Target, a transcriptional regulator from Burkholderiales: MKLHTYLSQERGRAAMLARALRVKPPTISEWRRGVKRVPITQCLPIERATGGEVTRADLRDDWRTVWPDYKQKPSKRK
Starting binder, a three-dimensional fold of 89 residues: SPGLSPEERERRRRAREGLGREGAQNVRDELEEKAPPGDADPEKRLRALEEILRDLRSDPARKALPESYQRGAREEARRMLREARRAAQ

Backbone model:
């Protein structure tokens, strides 16, 4: 799901991500609003911290270039 | 039939160059976060750059990124570290 959707579902998620990623809360707000692009280095940490709810493909449109071995649609559990 | 088309090979080349520039930009952004410009403490900049270089070598998430990204980040961090060391003399 998109980052702004994930953050809107429950209070405290923005603060949890800021702590998990060791970034300041305004940084999370900028990503949420799309004012700044999520840095490549933060995509995997966000995906992990959200338990896969927000994927690297949800965070960046160039994900195929950045992670050529990543397979968004295939899931080994399916 | 053959592998990549000439257009696809060119697109991949441009993407690799863009990734290298993004790696360099990420180093500048991380430095600003760790050592904000309002502080002007050269020792703080040195420690922040050393930490960034350490993370580039050891952080699994960074090591999983394309080599062009990692190379761009390393080159920029090393350049900035040399500059910061001169400023601290």
């Amino acid at each position: 799901m998109k980052l702004h959707t994930y953050l809107s579902q429950e209070r405290g998620r923005a603060a949890m991500l800021a702590r998990a990623l060791r970034v300041k809360p305004p940084t999370i707000s900028e990503w949420r609003r799309g004012v700044k692009r999520v840095p490549i280095t933060q995509c995997l940490p966000i995906e992990r911290a959200t338990g896969g709810e927000v994927t690297r493909a949800d965070l960046r449109d160039d994900w195929r270039t950045v992670w050529p071995d990543y397979k968004q649609k295939p899931s080994k559990r399916k | 039939s053959p592998g990549l088309s000439p257009e696809e090979r060119e697109r991949r080349r441009r993407a690799r160059e863009g990734l290298g520039r993004e790696g360099a930009q990420n180093v500048r952004d991380e430095l600003e976060e760790k050592a904000p410009p309002g502080d002007a403490d050269p020792e703080k900049r040195l420690r922040a750059l050393e930490e960034i270089l350490r993370d580039l070598r050891s952080d699994p998430a960074r090591k999983a990124l394309p080599e062009s990204y990692q190379r761009g980040a390393r080159e920029e961090a090393r350049r900035m570290l040399r500059e910061a060391r001169r400023a601290a003399q």
Every structure here is modelled, and every change in binding comes from a computational model's scoring of predicted interfaces, not from a measurement.

### Candidate 1: A15I, N26T, P66W

Three edits go into the starting binder, which serves as the first working design. On helix 1, A15 only grazes the target's T65, while N26 hydrogen-bonds to T41. In a loop, P66 rests against V66 of the target. The edits are A15I, N26T and P66W.

On the matter of A15I, N26T and P66W together, predicted binding suffers, so the working design stays unchanged. The model finds no reliable placement for the new side chains. Tryptophan is far bulkier than proline and may crowd the loop, but the three effects cannot be separated.

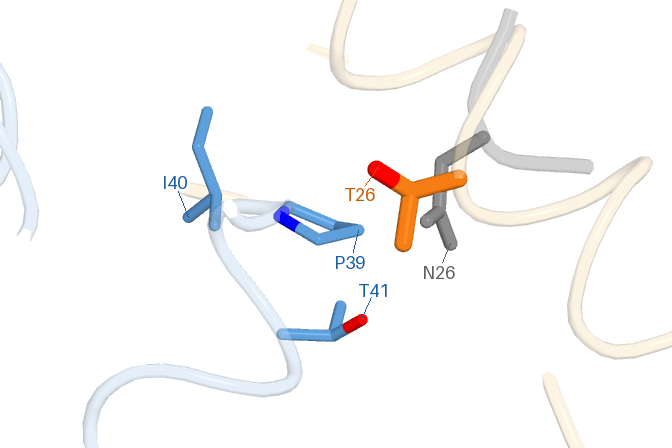
N26T in close-up, with the old side chain gray, the new one orange and the target's P39, I40 and T41 blue. Here and below, any dashes link polar atoms that lie close in one sampled model; the description keeps to bonds found in a majority of the models.

### Candidate 2: E22F, D39E

E22, on helix 1, does several things at once: it lies against the target's I40, forms a salt bridge with R60, and sits near D62, whose negative charge it shares. The first edit is E22F. The second, D39E, changes a loop residue with no steady contact to the target.

Shown here is the binder carrying E22F and D39E, which is predicted to underperform the working design in binding the target. Neither edit is kept. The new interface is not resolved with confidence. Phenylalanine is uncharged and cannot pair with R60, a likely part of the loss.

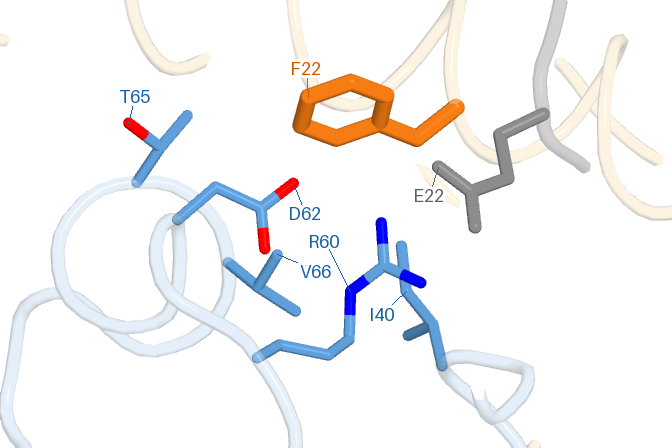
E22F in close-up, with the target's I40, R60, D62, T65 and V66.

### Candidate 3: E22N, R62H, L65M

E22 is edited again, this time to asparagine, which is polar but uncharged. With it come R62H, on helix 3, where the arginine lies against T41, and L65M, in the loop, where the leucine covers I40 and W67.

For the variant with E22N, R62H and L65M, the interface with the target is computed to bind worse, and the working design stands. No dependable arrangement emerges for the three new residues. Losing the charge that pairs with R60 may contribute, though the other two edits could matter as much.

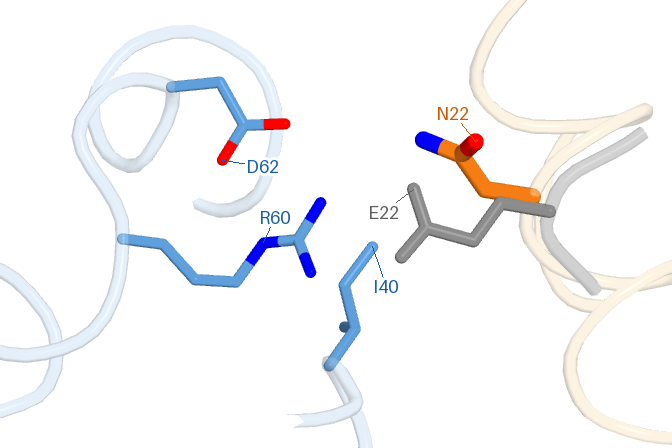
E22N in close-up, with the target's I40, R60 and D62.

### Candidate 4: Y69F

Y69, on helix 4, packs against the target's I40 and T41. The single edit Y69F removes the hydroxyl and keeps the aromatic ring.

For the Y69F variant, we'd expect binding to be about on par with the working design's, and the tyrosine is retained. F69 packs against the same two residues, I40 and T41. The ring probably supplies most of what this position offers, with the hydroxyl adding little.

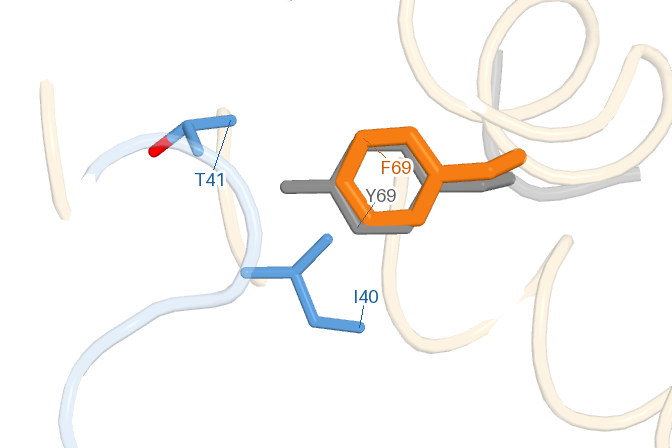
Y69F in close-up, with the target's I40 and T41.

### Candidate 5: L19H, E22D, E30D

All three edits lie on helix 1. L19 lightly touches I40, T65 and V66; E22 has the contacts already described; E30 makes slight contact with T41. The edits are L19H, E22D and E30D.

Consequence of L19H, E22D and E30D: weakened binding, by the model's prediction. The working design is not updated, and the new contacts remain uncertain. Aspartate keeps the negative charge of E22 but is shorter, so it may reach R60 less well. Histidine is also more polar than the leucine it replaces, and the trial cannot say which edit matters most.

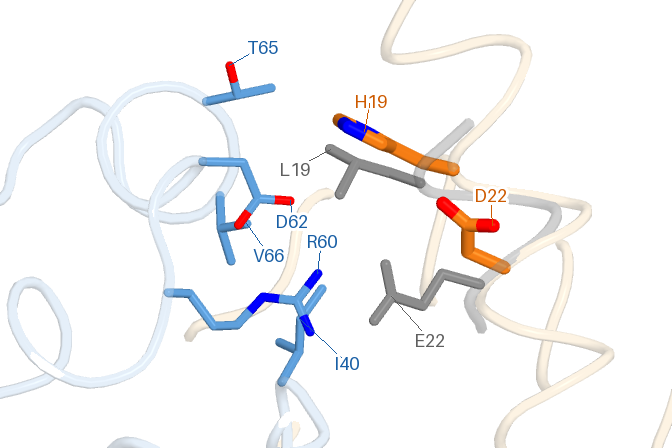
E22D and L19H in close-up, the variant laid onto the earlier design's pose, with the target's I40, R60, D62, T65 and V66.

### Candidate 6: E33R

E33, on helix 1, sits loosely near the target's K24, a residue of opposite charge. E33R reverses the binder's charge here.

On the matter of E33R, binding is predicted to be essentially unaffected, and E33 stays. R33 makes only light contact with R22, V23 and Q42. Contacts this slight, before and after, probably carry little weight, even when the charge flips.

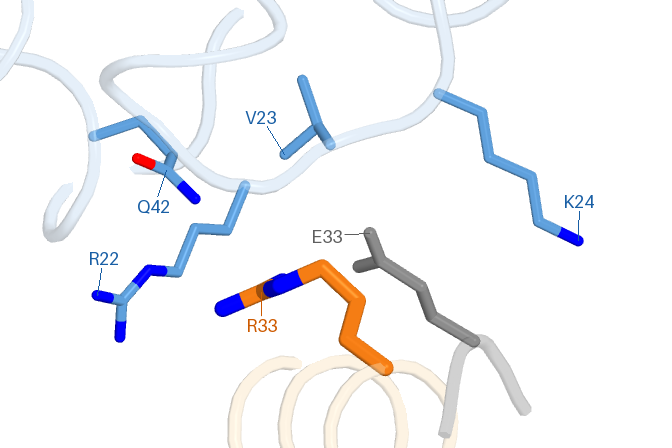
E33R in close-up, with the target's R22, V23, K24 and Q42.

### Candidate 7: P66A

The loop residue P66 returns, now edited alone. Its proline ring packs on the target's V66, and P66A trims it to a single methyl group.

Shown here is the binder carrying P66A, which is predicted to outperform the working design in binding the target. P66A is carried forward. A66 now forms a backbone-to-backbone hydrogen bond with V66. The smaller side chain may let the loop settle into that bond.

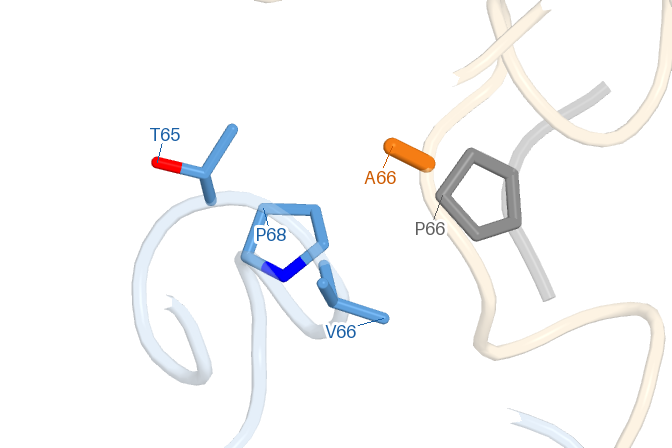
P66A in close-up, with the target's T65, V66 and P68.

### Candidate 8: A61K, Y69H

A61, on helix 3, brushes the target's L44, and Y69 packs on I40. The edits are A61K, which adds a long, charged side chain, and Y69H, which exchanges the phenol ring for a smaller, more polar one.

For the variant with A61K and Y69H, the interface with the target is predicted to bind far worse. Both edits are dropped. The model offers no trustworthy pose. A charged lysine beside the nonpolar L44 is a plausible problem, but the histidine may share the blame.

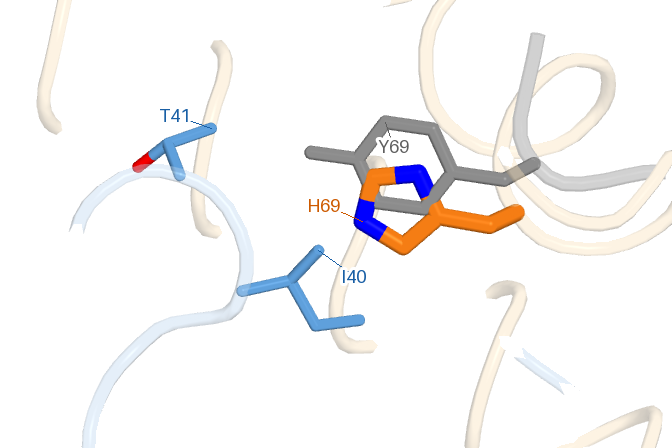
Y69H in close-up, with the target's I40 and T41.

### Candidate 9: L19F

L19, on helix 1, packs against the target's T65 and V66. L19F is the only edit, replacing a branched nonpolar side chain with a larger aromatic one.

For the L19F variant, we'd expect binding to be much weaker than the working design's, so L19 remains. The placement of F19 is unclear. Since both residues are nonpolar, size and shape are the likelier trouble.

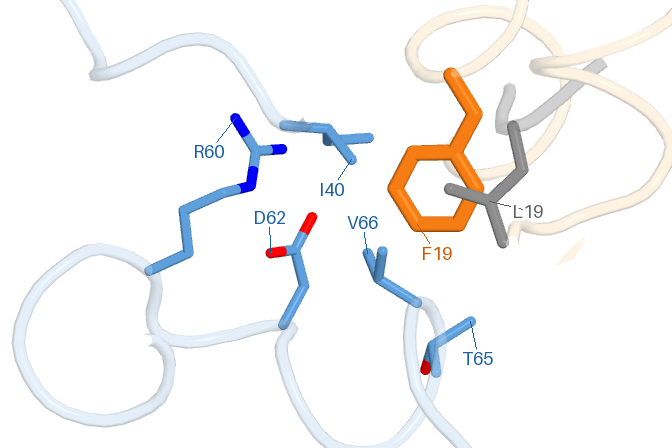
L19F in close-up, with the target's I40, R60, D62, T65 and V66.

### Candidate 10: L19F, N26F, L65F

L19F appears again, joined by N26F and L65F. In the working design L19 packs on T65 and V66, N26 lightly touches T41, and L65 covers I40 and W67. The binder would gain three phenylalanines.

Consequence of L19F, N26F and L65F: greatly weakened binding, as predicted. None is adopted, and no new contact can be assigned with confidence. L19F alone already carried a large predicted loss, so this result says little about the other two.

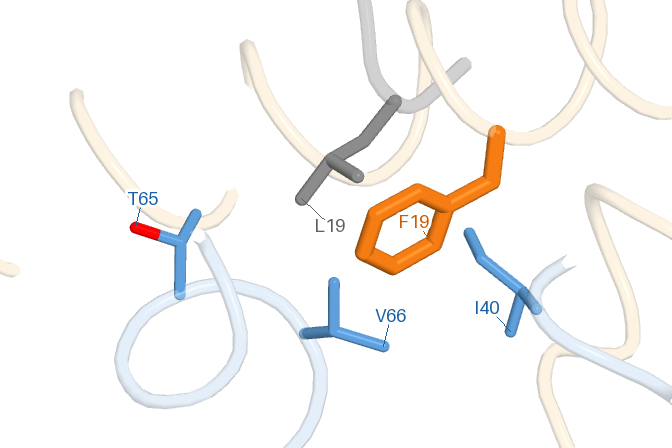
L19F in close-up, with the target's I40, T65 and V66.

### Candidate 11: E22L, R62L, Y69V

E22 makes its salt bridge with R60 while lying near D62, R62 barely reaches T41, and Y69 packs on I40. The edits E22L, R62L and Y69V put aliphatic side chains at all three positions.

On the matter of E22L, R62L and Y69V, predicted binding suffers badly, and the working design is kept. The new side chains have no reliable placement. Leucine cannot pair with R60 and valine has no aromatic ring, so either loss may contribute.

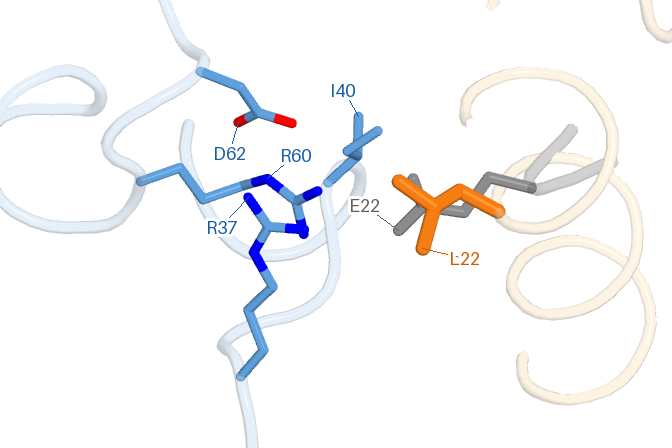
E22L in close-up, the variant laid onto the earlier design's pose, with the target's R37, I40, R60 and D62.

### Candidate 12: G18A, A64I

G18, on helix 1, has no steady contact with the target. A64, on helix 3, makes light contact with V66, W67 and P68. The edits are G18A and A64I.

Shown here is the binder carrying G18A and A64I, which is predicted to outperform the working design in binding the target. Both edits are carried forward. I64 packs on W67, while A18 still touches nothing on the target. The larger nonpolar side chain probably suits the tryptophan, though G18A's share is unknown.

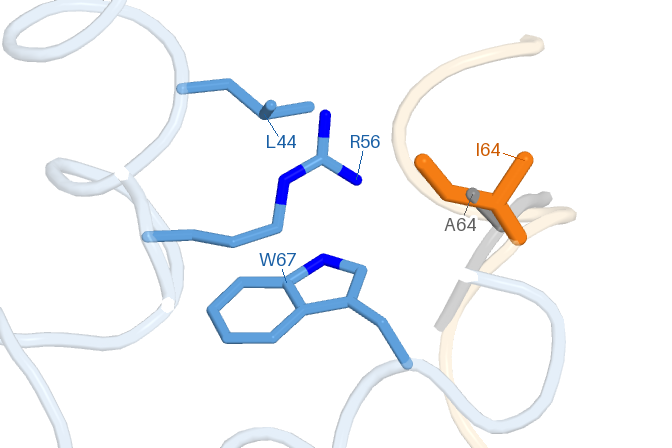
A64I in close-up, with the target's L44, R56 and W67.

### Candidate 13: L65A

L65, in the loop, still packs on I40 and W67. L65A cuts it down to a methyl group.

For the L65A variant, the interface with the target is predicted to bind better, and the edit joins the working design. A65 itself keeps only faint contact with I40, V66 and W67. Its neighbors gain: R62 packs on T41, I64 on L44, and A66 on P68. A smaller residue here may let those neighbors sit closer.

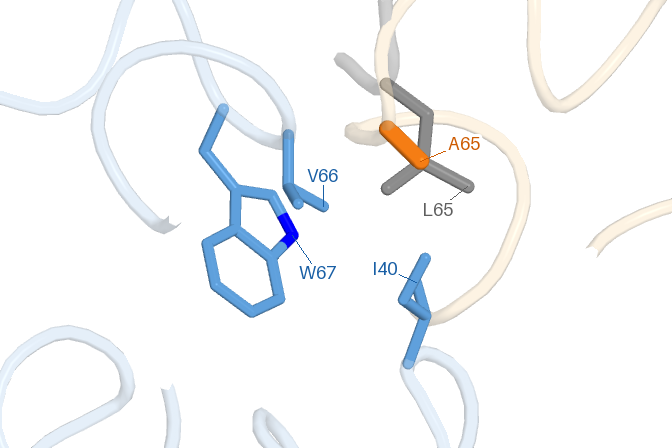
L65A in close-up, with the target's I40, V66 and W67.

### Candidate 14: A15H, E22W, I64Y

A15 grazes T65, E22 keeps its contacts with I40 and R60 near D62, and I64 packs on L44 and W67. The edits A15H, E22W and I64Y bring in three larger rings.

For the variant with A15H, E22W and I64Y, we'd expect binding to be far weaker than the working design's. None is retained, and the new contacts are unresolved. Tryptophan cannot replace the charge that pairs with R60, but the other edits may also do harm.

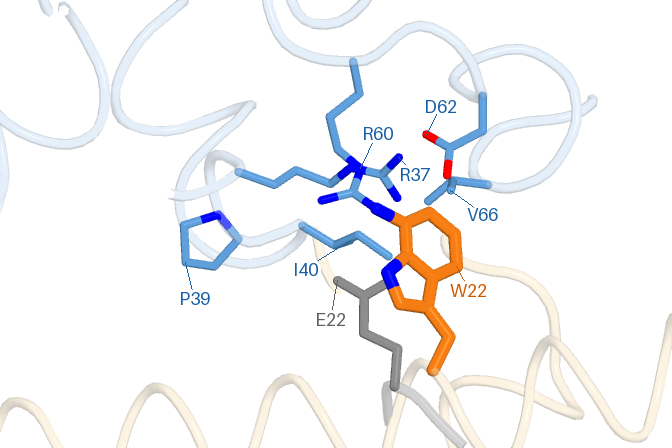
E22W in close-up, with the target's R37, P39, I40, R60, D62 and V66.

### Candidate 15: N26F

N26, on helix 1, is in light contact with the target's T41. N26F, now on its own, replaces a compact polar side chain with a large nonpolar ring.

Consequence of N26F: greatly weakened binding, according to the prediction. N26 stays. F26 does pack on T41, but A66 loses its packing on P68. The ring's bulk may cost more than its new contact returns.

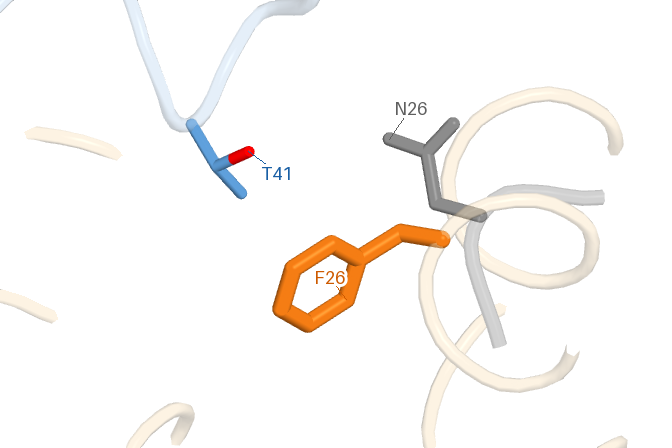
N26F in close-up, with the target's T41.

### Candidate 16: G20R, L31F, R62F

G20 and L31, both on helix 1, have no steady contact with the target, whereas R62, on helix 3, packs on T41. The edits are G20R, L31F and R62F.

On the matter of G20R, L31F and R62F, predicted binding improves, and all three are carried forward. F62 packs on T41, as R62 did, and Y69 now packs there too, while A66 loses its packing on P68. The nonpolar ring may suit this contact, but the edits were not tested apart.

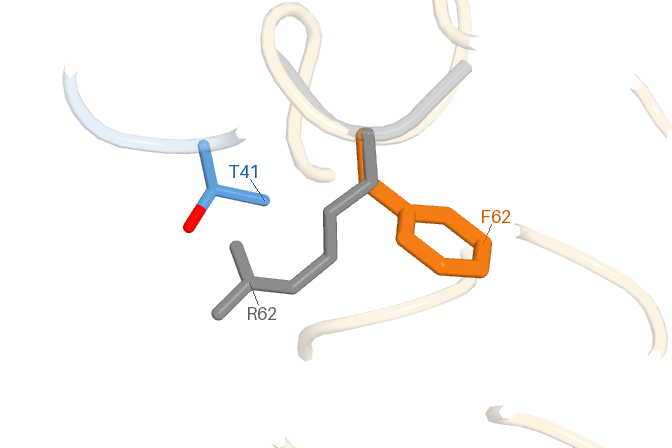
R62F in close-up, with the target's T41.

### Candidate 17: S58E

S58, on helix 2, has no steady contact with the target. S58E places a negative charge there.

Shown here is the binder carrying S58E, which is predicted to roughly match the working design in binding the target. S58 is kept. E58 also makes no steady contact, consistent with a position outside the interface.

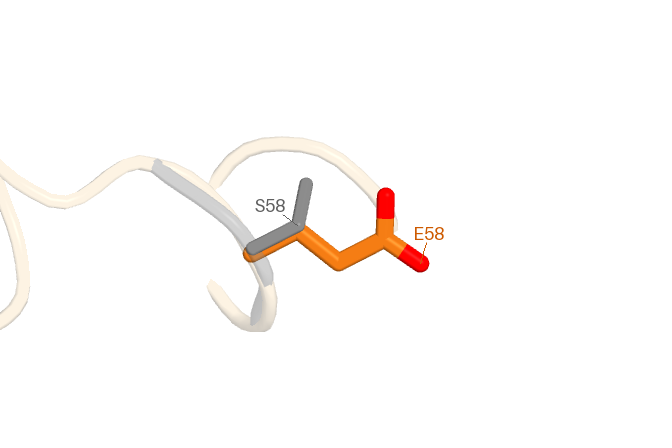
S58E in close-up, with no target residue near enough to be drawn.

### Candidate 18: R28M, R79E

R28, on helix 1, and R79, on helix 4, both lack steady contact with the target. R28M removes a positive charge; R79E reverses one.

For the variant with R28M and R79E, the interface with the target is predicted to bind far worse, and neither edit is kept. The whole pose shifts. E22 forms a salt bridge with R37, and N26 packs on P39 and hydrogen-bonds to the backbone of I40. Against that, A61 loses its packing on T41, I64 loses L44, and A66 loses its backbone bond with V66. The contacts do not show why edits away from the interface have this effect.

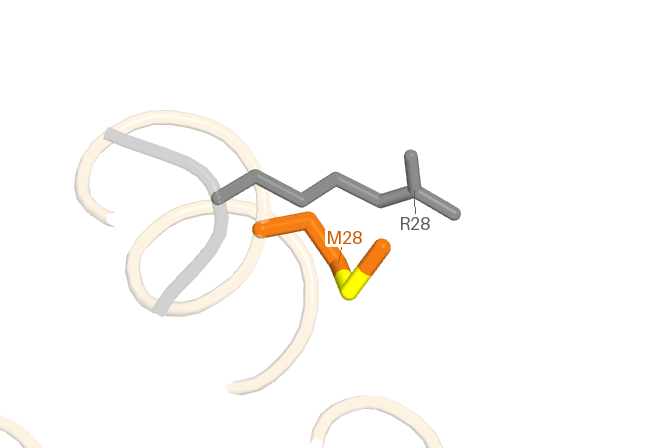
R28M in close-up, the old binder laid onto the new pose, with no target residue near enough to be drawn.

### Candidate 19: R28M

R28M is tested alone, at the same position without direct target contact.

For the R28M variant, we'd expect binding to be far weaker than the working design's, so R28 stays. The pose shifts again, and A61 loses its packing on T41. M28 touches nothing on the target, so the cause remains unexplained.

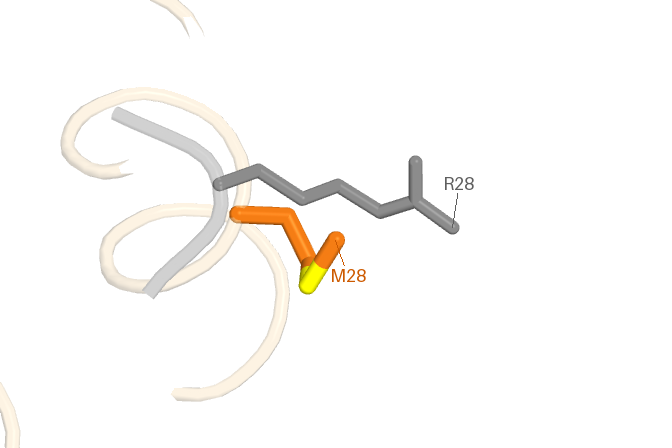
R28M in close-up, the old binder laid onto the new pose, with no target residue near enough to be drawn.

### The final design

The best design overall is the one reached with G20R, L31F and R62F, which also carries P66A, G18A, A64I and L65A. It is predicted to bind far better than the starting binder.

Final binder: SPGLSPEERERRRRAREALRREGAQNVRDEFEEKAPPGDADPEKRLRALEEILRDLRSDPAFKIAAESYQRGAREEARRMLREARRAAQ

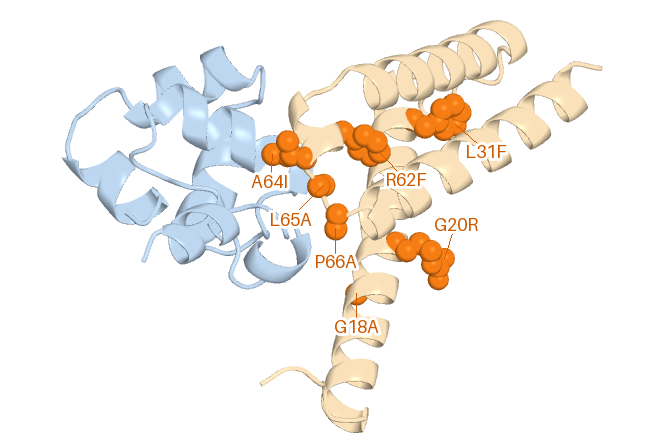
The whole final complex, target pale blue and binder pale orange, with the side chains that differ from the start as orange spheres.

### What this target wants from a binder

The predictions favor a mostly nonpolar surface with one well-placed negative charge. Glutamate at position 22 can pair with the target's R60 and lie on I40; every replacement tried there came in a losing group, though never alone. Leucine at 19 suits T65 and V66, and phenylalanine there is predicted to be costly by itself. At 69, an aromatic ring against I40 and T41 is favored, with tyrosine and phenylalanine nearly equivalent.

On helix 3, small A61 fits against T41, L44 and P45. Isoleucine at 64 covers L44, R56 and W67, and phenylalanine at 62 packs on T41, although both arrived with other edits. In the loop, the predictions favor alanine at 65 and 66, where small side chains go with closer neighboring contacts and a backbone bond to V66.

What to avoid is bulk at 19 and 26, and probably in the loop. R28 is also best left alone: it touches nothing on the target, yet changing it is predicted to shift the pose and weaken binding, for reasons the contacts do not reveal.